The target is Killer protein from Gammaproteobacteria, or possibly one domain of it. The site addressed by the nanobody binder spans a helical segment, strands and loops, and mixes acidic, polar and hydrophobic side chains. All structures and effects described here are computed predictions, not measurements.

Target sequence: MIKSFKSKKLKQFNSGDTSKVAQAHKKKIEIILNALDTATSINDLDLPGLDLHSYAEYTPTRWSLKVSANYRIFFEWDGANVRNVDYDDPH

Starting binder sequence: EVQLVESGGGLVQPGGSLTLSCAASGFTVSTYFMAWYRQAPGKKRELVAYINSRGRTKYMKSVKGRFTISRDNAKNSVYLQMNSLRAEDTAVYYCAAWDNTGSYPYWGQGTLVTVSS

Computed backbone of the complex, before any changes:
């Protein structure tokens, strides 16, 4: 279950307001947010095309999933809840 | 108690090969996200390759095509086959494991790989 967002755009997206993100990213963001909300293991997030990546220099470990060539969704997970969901949108 | 023990490091010539092993105890490697990290002198520890519980693998760009991560469930071990080794591959290689929570990795003590003529 997703408990917190660092990204206001993703918080709004998750509550139904998708207007703040690029049209081209909406389907992939929807897939990722649903996966984050339903996953029961970090391994459930290693889906084709999502490029799951670990960042072990962070405590707790930070993870990311690919939205596009330049955009990724970042998160922290504890086995039940996802926190600090962020979106790298340089524009 | 969870333990990871790396072995197989050593001195090797450029173009040579090594196989690193990570023997796990206290958990079953097929249920964890398993990875190899490396740390060269003066650099940060970096992800080299991973294998997830479903057998999916991924590699950092500079090692893709030269390194292969694999898993042997009967021996509860993960391997890194390193081919066509280069001087820039010189590092301490660490095995890392995340349980289903993904919060904190378990680390081995590392095994040194030196690529030098």
């Amino acid at each position: 279950m997703i408990k917190s967002f660092k990204s206001k755009k993703l918080k709004q997206f998750n509550s139904g307001d998708t207007s703040k993100v690029a049209q081209a990213h909406k389907k992939k963001i929807e897939i990722i947010l649903n996966a984050l909300d339903t996953a029961t293991s970090i391994n459930d997030l290693d889906l084709p095309g999502l490029d799951l990546h670990s960042y072990a220099e962070y405590t707790p470990t930070r993870w990311s999933l690919k939205v596009s060539a330049n955009y990724r969704i970042f998160f922290e997970w504890d086995g039940a809840n996802v926190r600090n969901v962020d979106y790298d949108d340089p524009h | 108690e969870v333990q990871l023990v790396e072995s197989g490091g050593g001195l090797v010539q450029p173009g040579g090969s090594l196989t690193l092993s990570c023997a796990a105890s206290g958990f079953t490697v097929s249920t964890y996200f398993m990875a190899w990290y490396r740390q060269a002198p003066g650099k940060k520890r970096e992800l080299v390759a991973y294998i997830n519980s479903r057998g999916r693998t991924k590699y950092m760009k500079s090692v893709k095509g030269r390194f292969t991560i694999s898993r042997d469930n009967a021996k509860n071990s993960v391997y890194l086959q390193m081919n066509s080794l280069r001087a820039e591959d010189t590092a301490v290689y660490y095995c890392a494991a995340w349980d289903n929570t993904g919060s904190y990795p378990y680390w081995g003590q590392g095994t040194l790989v030196t690529v030098s003529s």

Numbering is sequential along each chain and follows no antibody scheme. The binder's CDR2 faces the target around N43, D46 and D51, CDR3 lies along S41, T61, W63 and W77, and CDR1 and the framework cover L52 to A56. The starting design is the first running best.

## Mutant 1: S53G and R56Y

Binder S53 hydrogen-bonds to target N43, and R56 rests against target D46 and P48. The binder is altered by S53G and R56Y, and its predicted grip is thereby loosened. No reliable pose emerges, so the lost contacts are unknown, and neither change is kept.

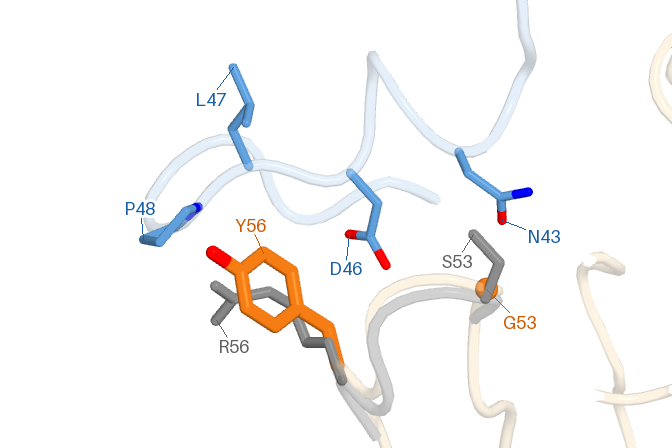
S53G and R56Y, with old side chains gray, new ones orange, and target N43, D46, L47 and P48 blue. Only one of the repeated predictions is pictured each time, with dashes for its possible hydrogen bonds; only those that persist from model to model count as bonds in the text.

## Mutant 2: R54W

Binder R54 forms a salt bridge with target D44. Mutant R54W is predicted to be affinity-enhancing and becomes the running best. The tryptophan only grazes target N43 and D46, while binder K58 trades packing against target D51 for hydrogen bonds to H53 and the L52 backbone. The benefit may therefore be indirect.

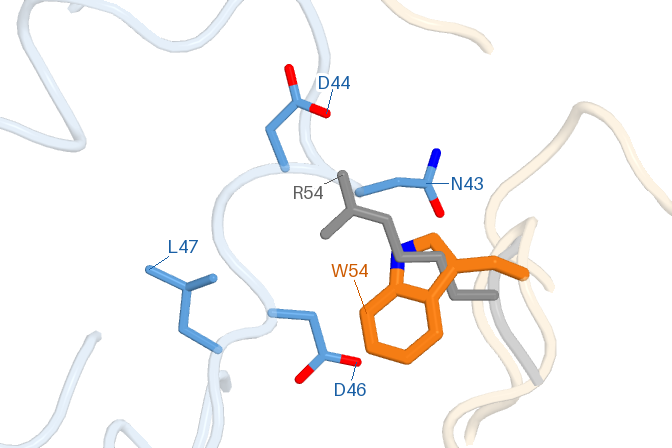
R54W beside target N43, D44, D46 and L47.

## Mutant 3: K58N and T101D

Binder K58 pairs with target D51 and bonds to L52 and H53, while binder T101 skims target W77, D78 and G79. If the binder undergoes K58N and T101D, its complex is expected to form far less readily. No pose is well defined. A lost salt bridge or repulsion from target D78 could each contribute.

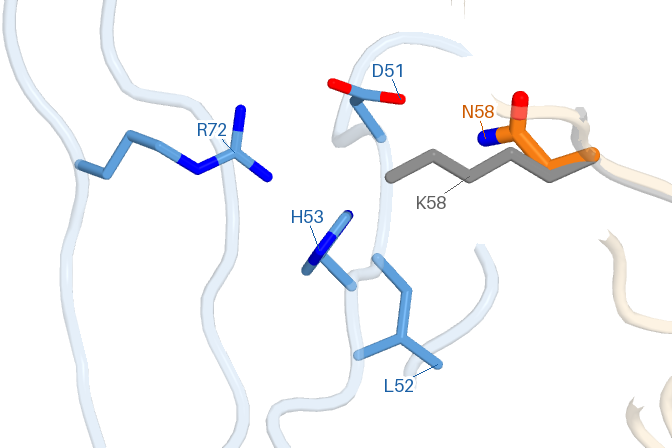
K58N, overlaid on the earlier pose, with target D51, L52, H53 and R72.

## Mutant 4: S103D and P105S

Binder S103 hydrogen-bonds to target T61 and the W77 backbone, and P105 brushes T61. Following S103D and P105S, the binder is predicted to bind far less tightly. Its placement is uncertain. Aspartate may be unable to replace the serine hydroxyl, or removing proline may loosen CDR3.

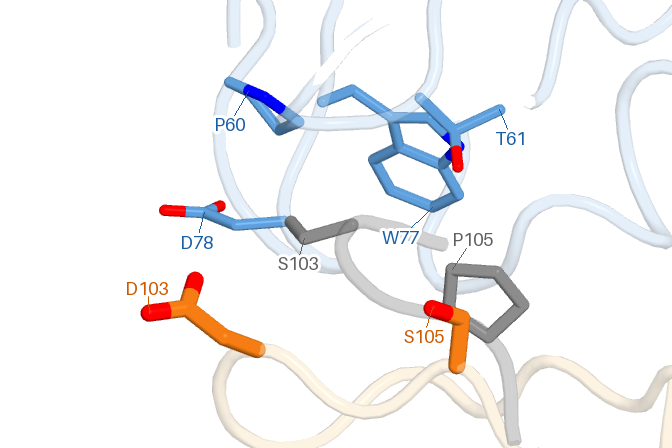
S103D and P105S, overlaid on the earlier pose, with target P60, T61, W77 and D78.

## Mutant 5: W98Y

Binder W98 lies against target S54, A56, T61 and W63 and hydrogen-bonds to T61. In silico, W98Y should leave affinity about the same. Tyrosine keeps the T61 and W63 contacts, which apparently suffice, although binder Y37 loses its bonds to the target backbone at S54 and A56. The running best retains tryptophan.

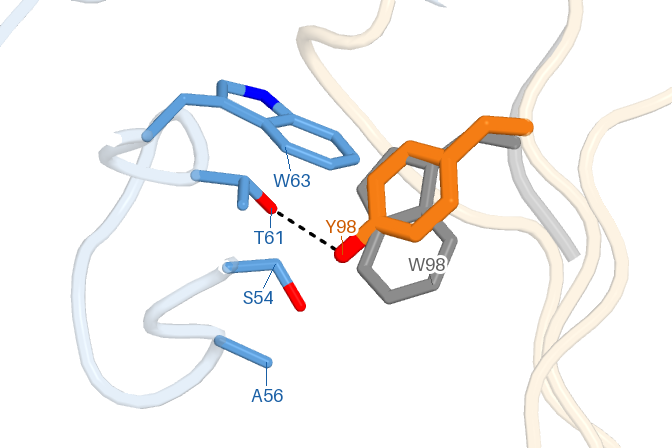
W98Y beside target S54, A56, T61 and W63.

## Mutant 6: D99Y

Binder D99 makes only marginal contact with target I42. The predicted binding outcome for D99Y, relative to the running best, is a large loss. No dependable pose results, and so slight an original contact does not explain the effect.

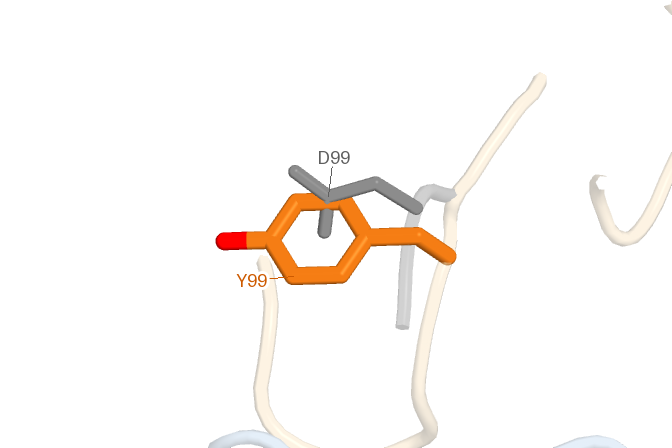
D99Y, overlaid on the earlier pose, with no target residue near enough to draw.

## Mutant 7: R56K and T101I

Binder R56 forms a salt bridge with target D46, and T101 borders target W77 to G79. With R56K and T101I, the binder's modelled grip is greatly loosened. The complex has no settled geometry. Both changes preserve charge, suggesting that shape or hydrogen bonding matters at one or both positions.

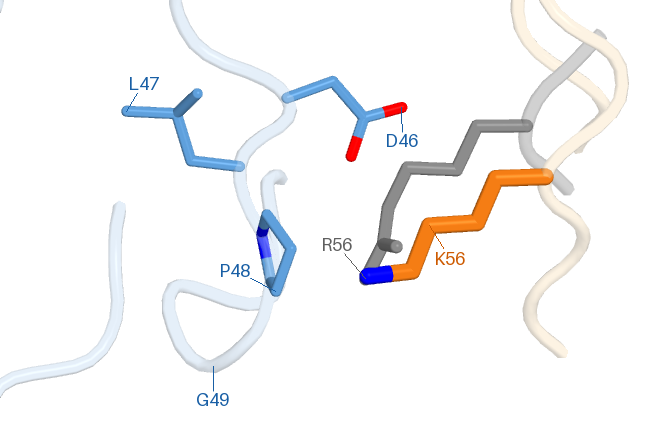
R56K beside target D46, L47, P48 and G49.

## Mutant 8: N52R

Binder N52 hydrogen-bonds to target D46. Mutant N52R is computed to be strongly affinity-lowering, with no reliable pose. Although arginine complements the acid in charge, it is probably too long for this space.

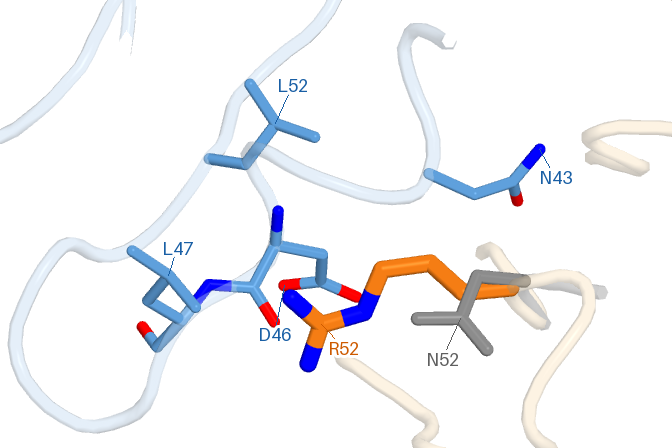
N52R, overlaid on the earlier pose, with target N43, D46, L47 and L52.

## Mutant 9: N52S and W98Y

Binder N52 bonds to target D46, and W98 covers the patch around target T61 and W63. If the binder undergoes N52S and W98Y, its complex is predicted to form less readily. Serine still bonds to D46, binder R56 gains a bond to that residue's backbone, and Y98 behaves as in mutant 5. Since W98Y alone is neutral, N52S is the likelier cause, though the contacts do not show why.

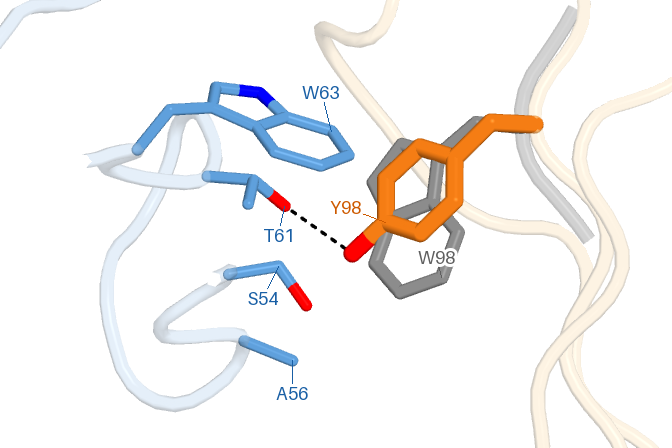
W98Y with target S54, A56, T61 and W63.

## Mutant 10: W98Y and S103N

Binder W98 and S103 both bond to target T61, and S103 also reaches the target W77 backbone. Following W98Y and S103N, the binder is expected to bind much less tightly, and it cannot be placed with confidence. Mutant 5 points to S103N as the cause, perhaps because only a small side chain fits against the target backbone.

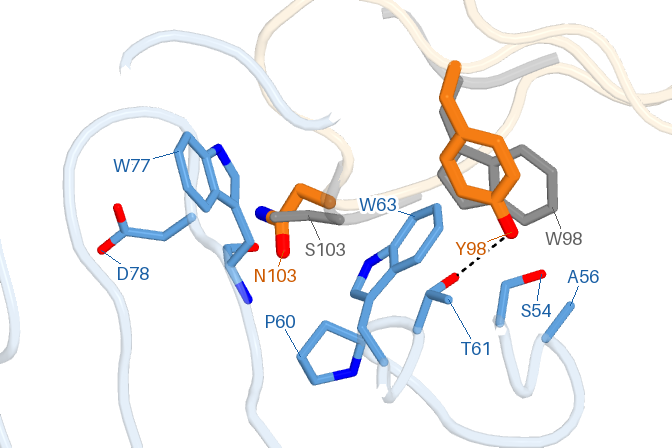
W98Y and S103N near target S54, T61, W63 and W77.

## Mutant 11: G102D

The backbone of binder G102 hydrogen-bonds to target W63. In silico, G102D should sharply lower affinity. No clear pose remains, plausibly because the close approach leaves no room for a charged side chain or needs glycine's backbone freedom.

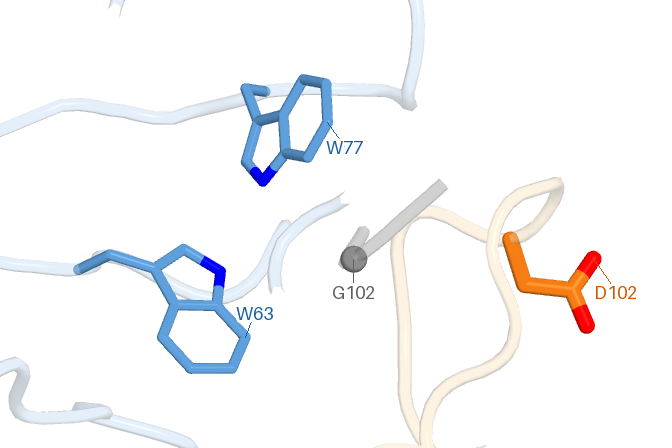
G102D, overlaid on the earlier pose, with target W63 and W77.

## Mutant 12: Y50I

Binder Y50 sits against target D46 and hydrogen-bonds to it. The computed binding outcome for Y50I, compared with the running best, is a large loss. The pose is unresolved. A branched, nonpolar side chain may be poorly suited to this charged neighbourhood.

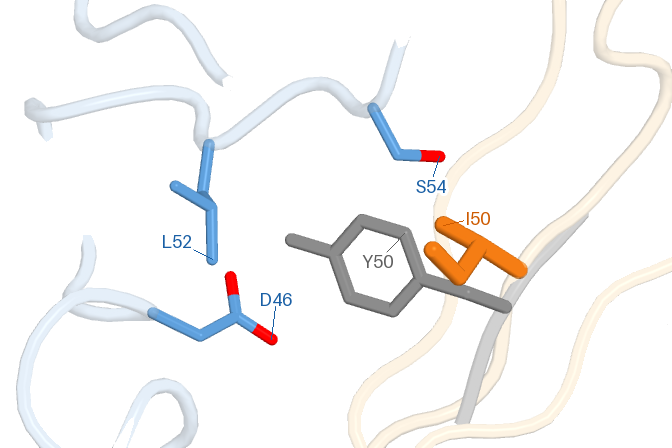
Y50I beside target D46, L52 and S54.

## Mutant 13: N52R and K58Y

Binder N52 engages target D46, and K58 engages target D51, L52 and H53. The binder is altered by N52R and K58Y, and its predicted grip is thereby much weakened, with no trustworthy pose. N52R alone has a similar effect, so the contribution of K58Y is unknown.

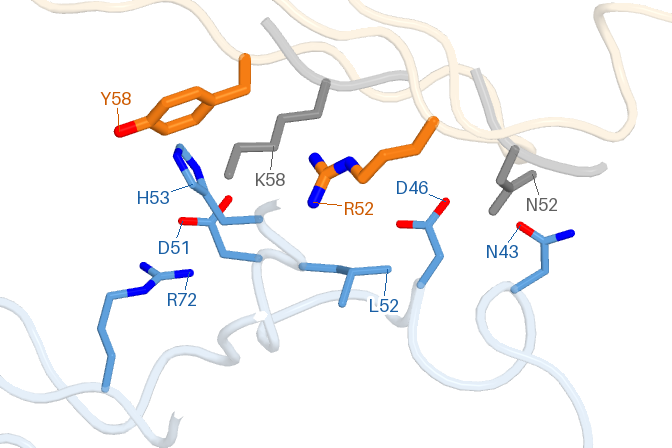
N52R and K58Y near target D46, D51, L52 and H53.

## Mutant 14: T101I

Binder T101 lightly contacts target W77, D78 and G79. Mutant T101I is predicted to be strongly affinity-lowering and yields no convincing pose. Threonine's small size or hydroxyl may support the CDR3 turn. This change could account for mutant 7 without any effect of R56K.

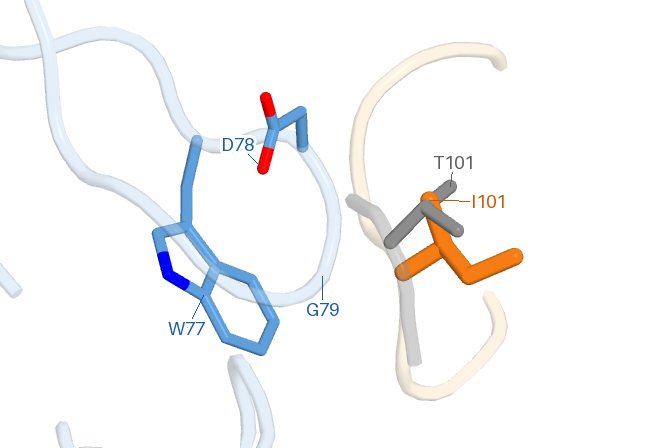
T101I beside target W77, D78 and G79.

## Mutant 15: R56L and K58I

Binder R56 and K58 form salt bridges with target D46 and D51, respectively. If the binder undergoes R56L and K58I, its complex is expected to form far less readily. Placement is again uncertain. The likely reason is that hydrocarbon side chains cannot pair with these acids, though the changes are not tested separately.

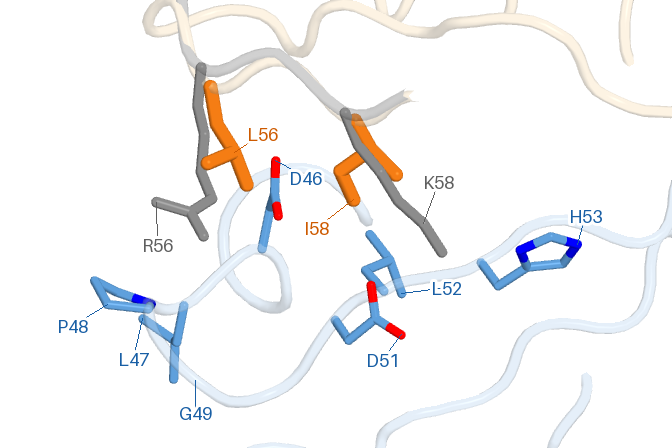
R56L and K58I, overlaid on the earlier pose, with target D46, P48, D51 and H53.

## Mutant 16: F33Y and R56S

Binder F33 nestles against target I42, L52 and W63, and R56 pairs with target D46. Following F33Y and R56S, the binder is predicted to bind less tightly. Y33 exchanges target I42 for S54, S56 makes no lasting contact, and binder Y50, S53 and K58 lose interactions. The missing salt bridge or a hydroxyl in a hydrophobic patch could be responsible.

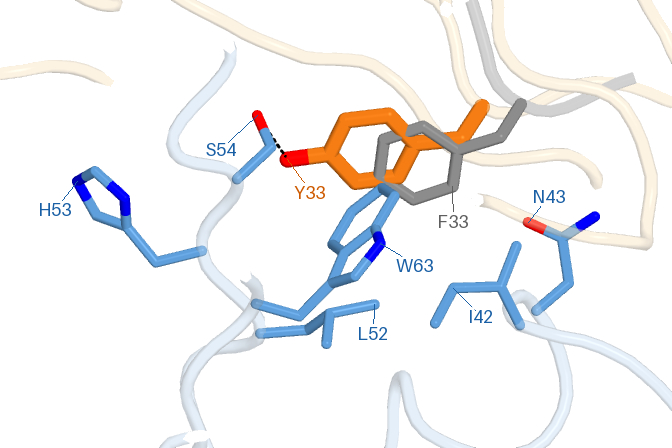
F33Y near target I42, L52, S54 and W63.

## Mutant 17: Y50D and W98Y

Binder Y50 bonds to target D46, and W98 contacts target S54, A56, T61 and W63. In silico, Y50D with W98Y should greatly raise affinity, and both changes join R54W in the running best. Y98 and Y37 behave as in mutant 5, so the gain probably depends on Y50D, alone or in combination.

Binder D50 lies near target D46, which would ordinarily be repulsive. However, binder K58 moves its salt bridge from target D51 to D46, and binder F33 and N52 close against D46 too. The short aspartate may make room for this rearrangement and help position the lysine, a role isoleucine could not fill.

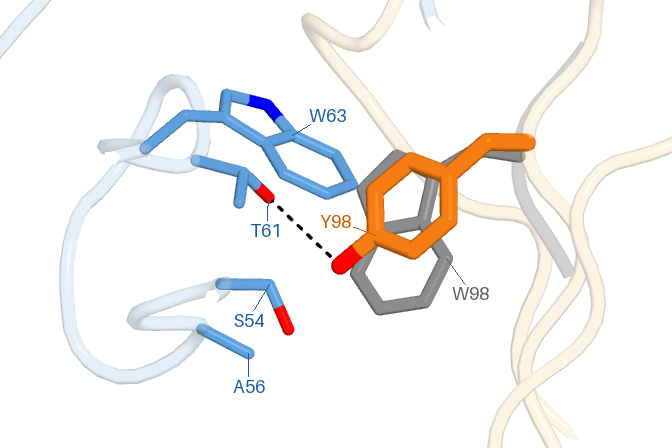
W98Y alongside target S54, A56, T61 and W63.

## Mutant 18: T101R

Binder T101 now rests against target W77. The predicted binding outcome for T101R, against the new running best, is a large loss. R101 makes backbone hydrogen bonds to target W77 and G79, but binder F33 and K58 lose their packing against target D46 and L52, respectively. As with isoleucine, extra bulk here may disturb the wider fit.

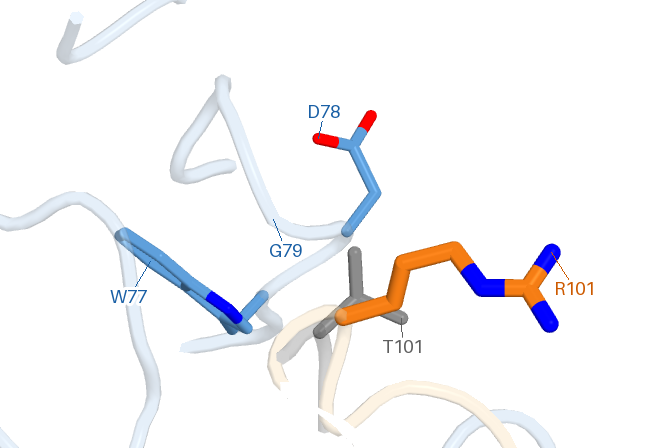
T101R beside target W77, D78 and G79.

## The resulting design

The best design overall is mutant 17, which carries Y50D, R54W and W98Y. It is predicted to bind far better than the starting design, and its interface is modelled with confidence.

Final binder sequence: EVQLVESGGGLVQPGGSLTLSCAASGFTVSTYFMAWYRQAPGKKRELVADINSWGRTKYMKSVKGRFTISRDNAKNSVYLQMNSLRAEDTAVYYCAAYDNTGSYPYWGQGTLVTVSS

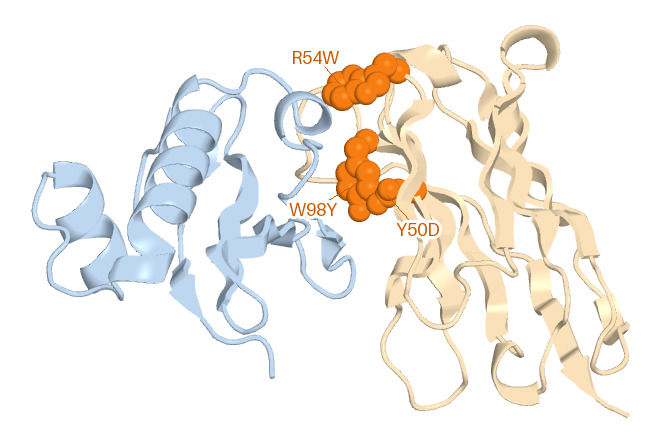
The final complex, with the target pale blue, the binder pale orange, and the Y50D, R54W and W98Y side chains as orange spheres.

## What the target wants

The predictions favor a polar, charged cluster around target D46: a hydrogen bond from binder N52, salt bridges from R56 and K58, and aspartate at position 50, tested only alongside Y98. Nearby, binder S53 and W54 meet target N43, with tryptophan preferred to arginine at 54. The patch around target L52 and W63 takes aromatic rings, namely binder F33 and either tyrosine or tryptophan at 98. In CDR3, the predictions favor small residues, T101, G102 and S103, which appear to let the loop lie close to target T61, W63 and W77.

The predictions disfavor larger or charged residues at binder positions 101 to 103, tyrosine at 99, isoleucine at 50, and arginine or probably serine at 52. Removing the positive charge at 56 or 58 also looks costly, although that evidence comes only from paired changes.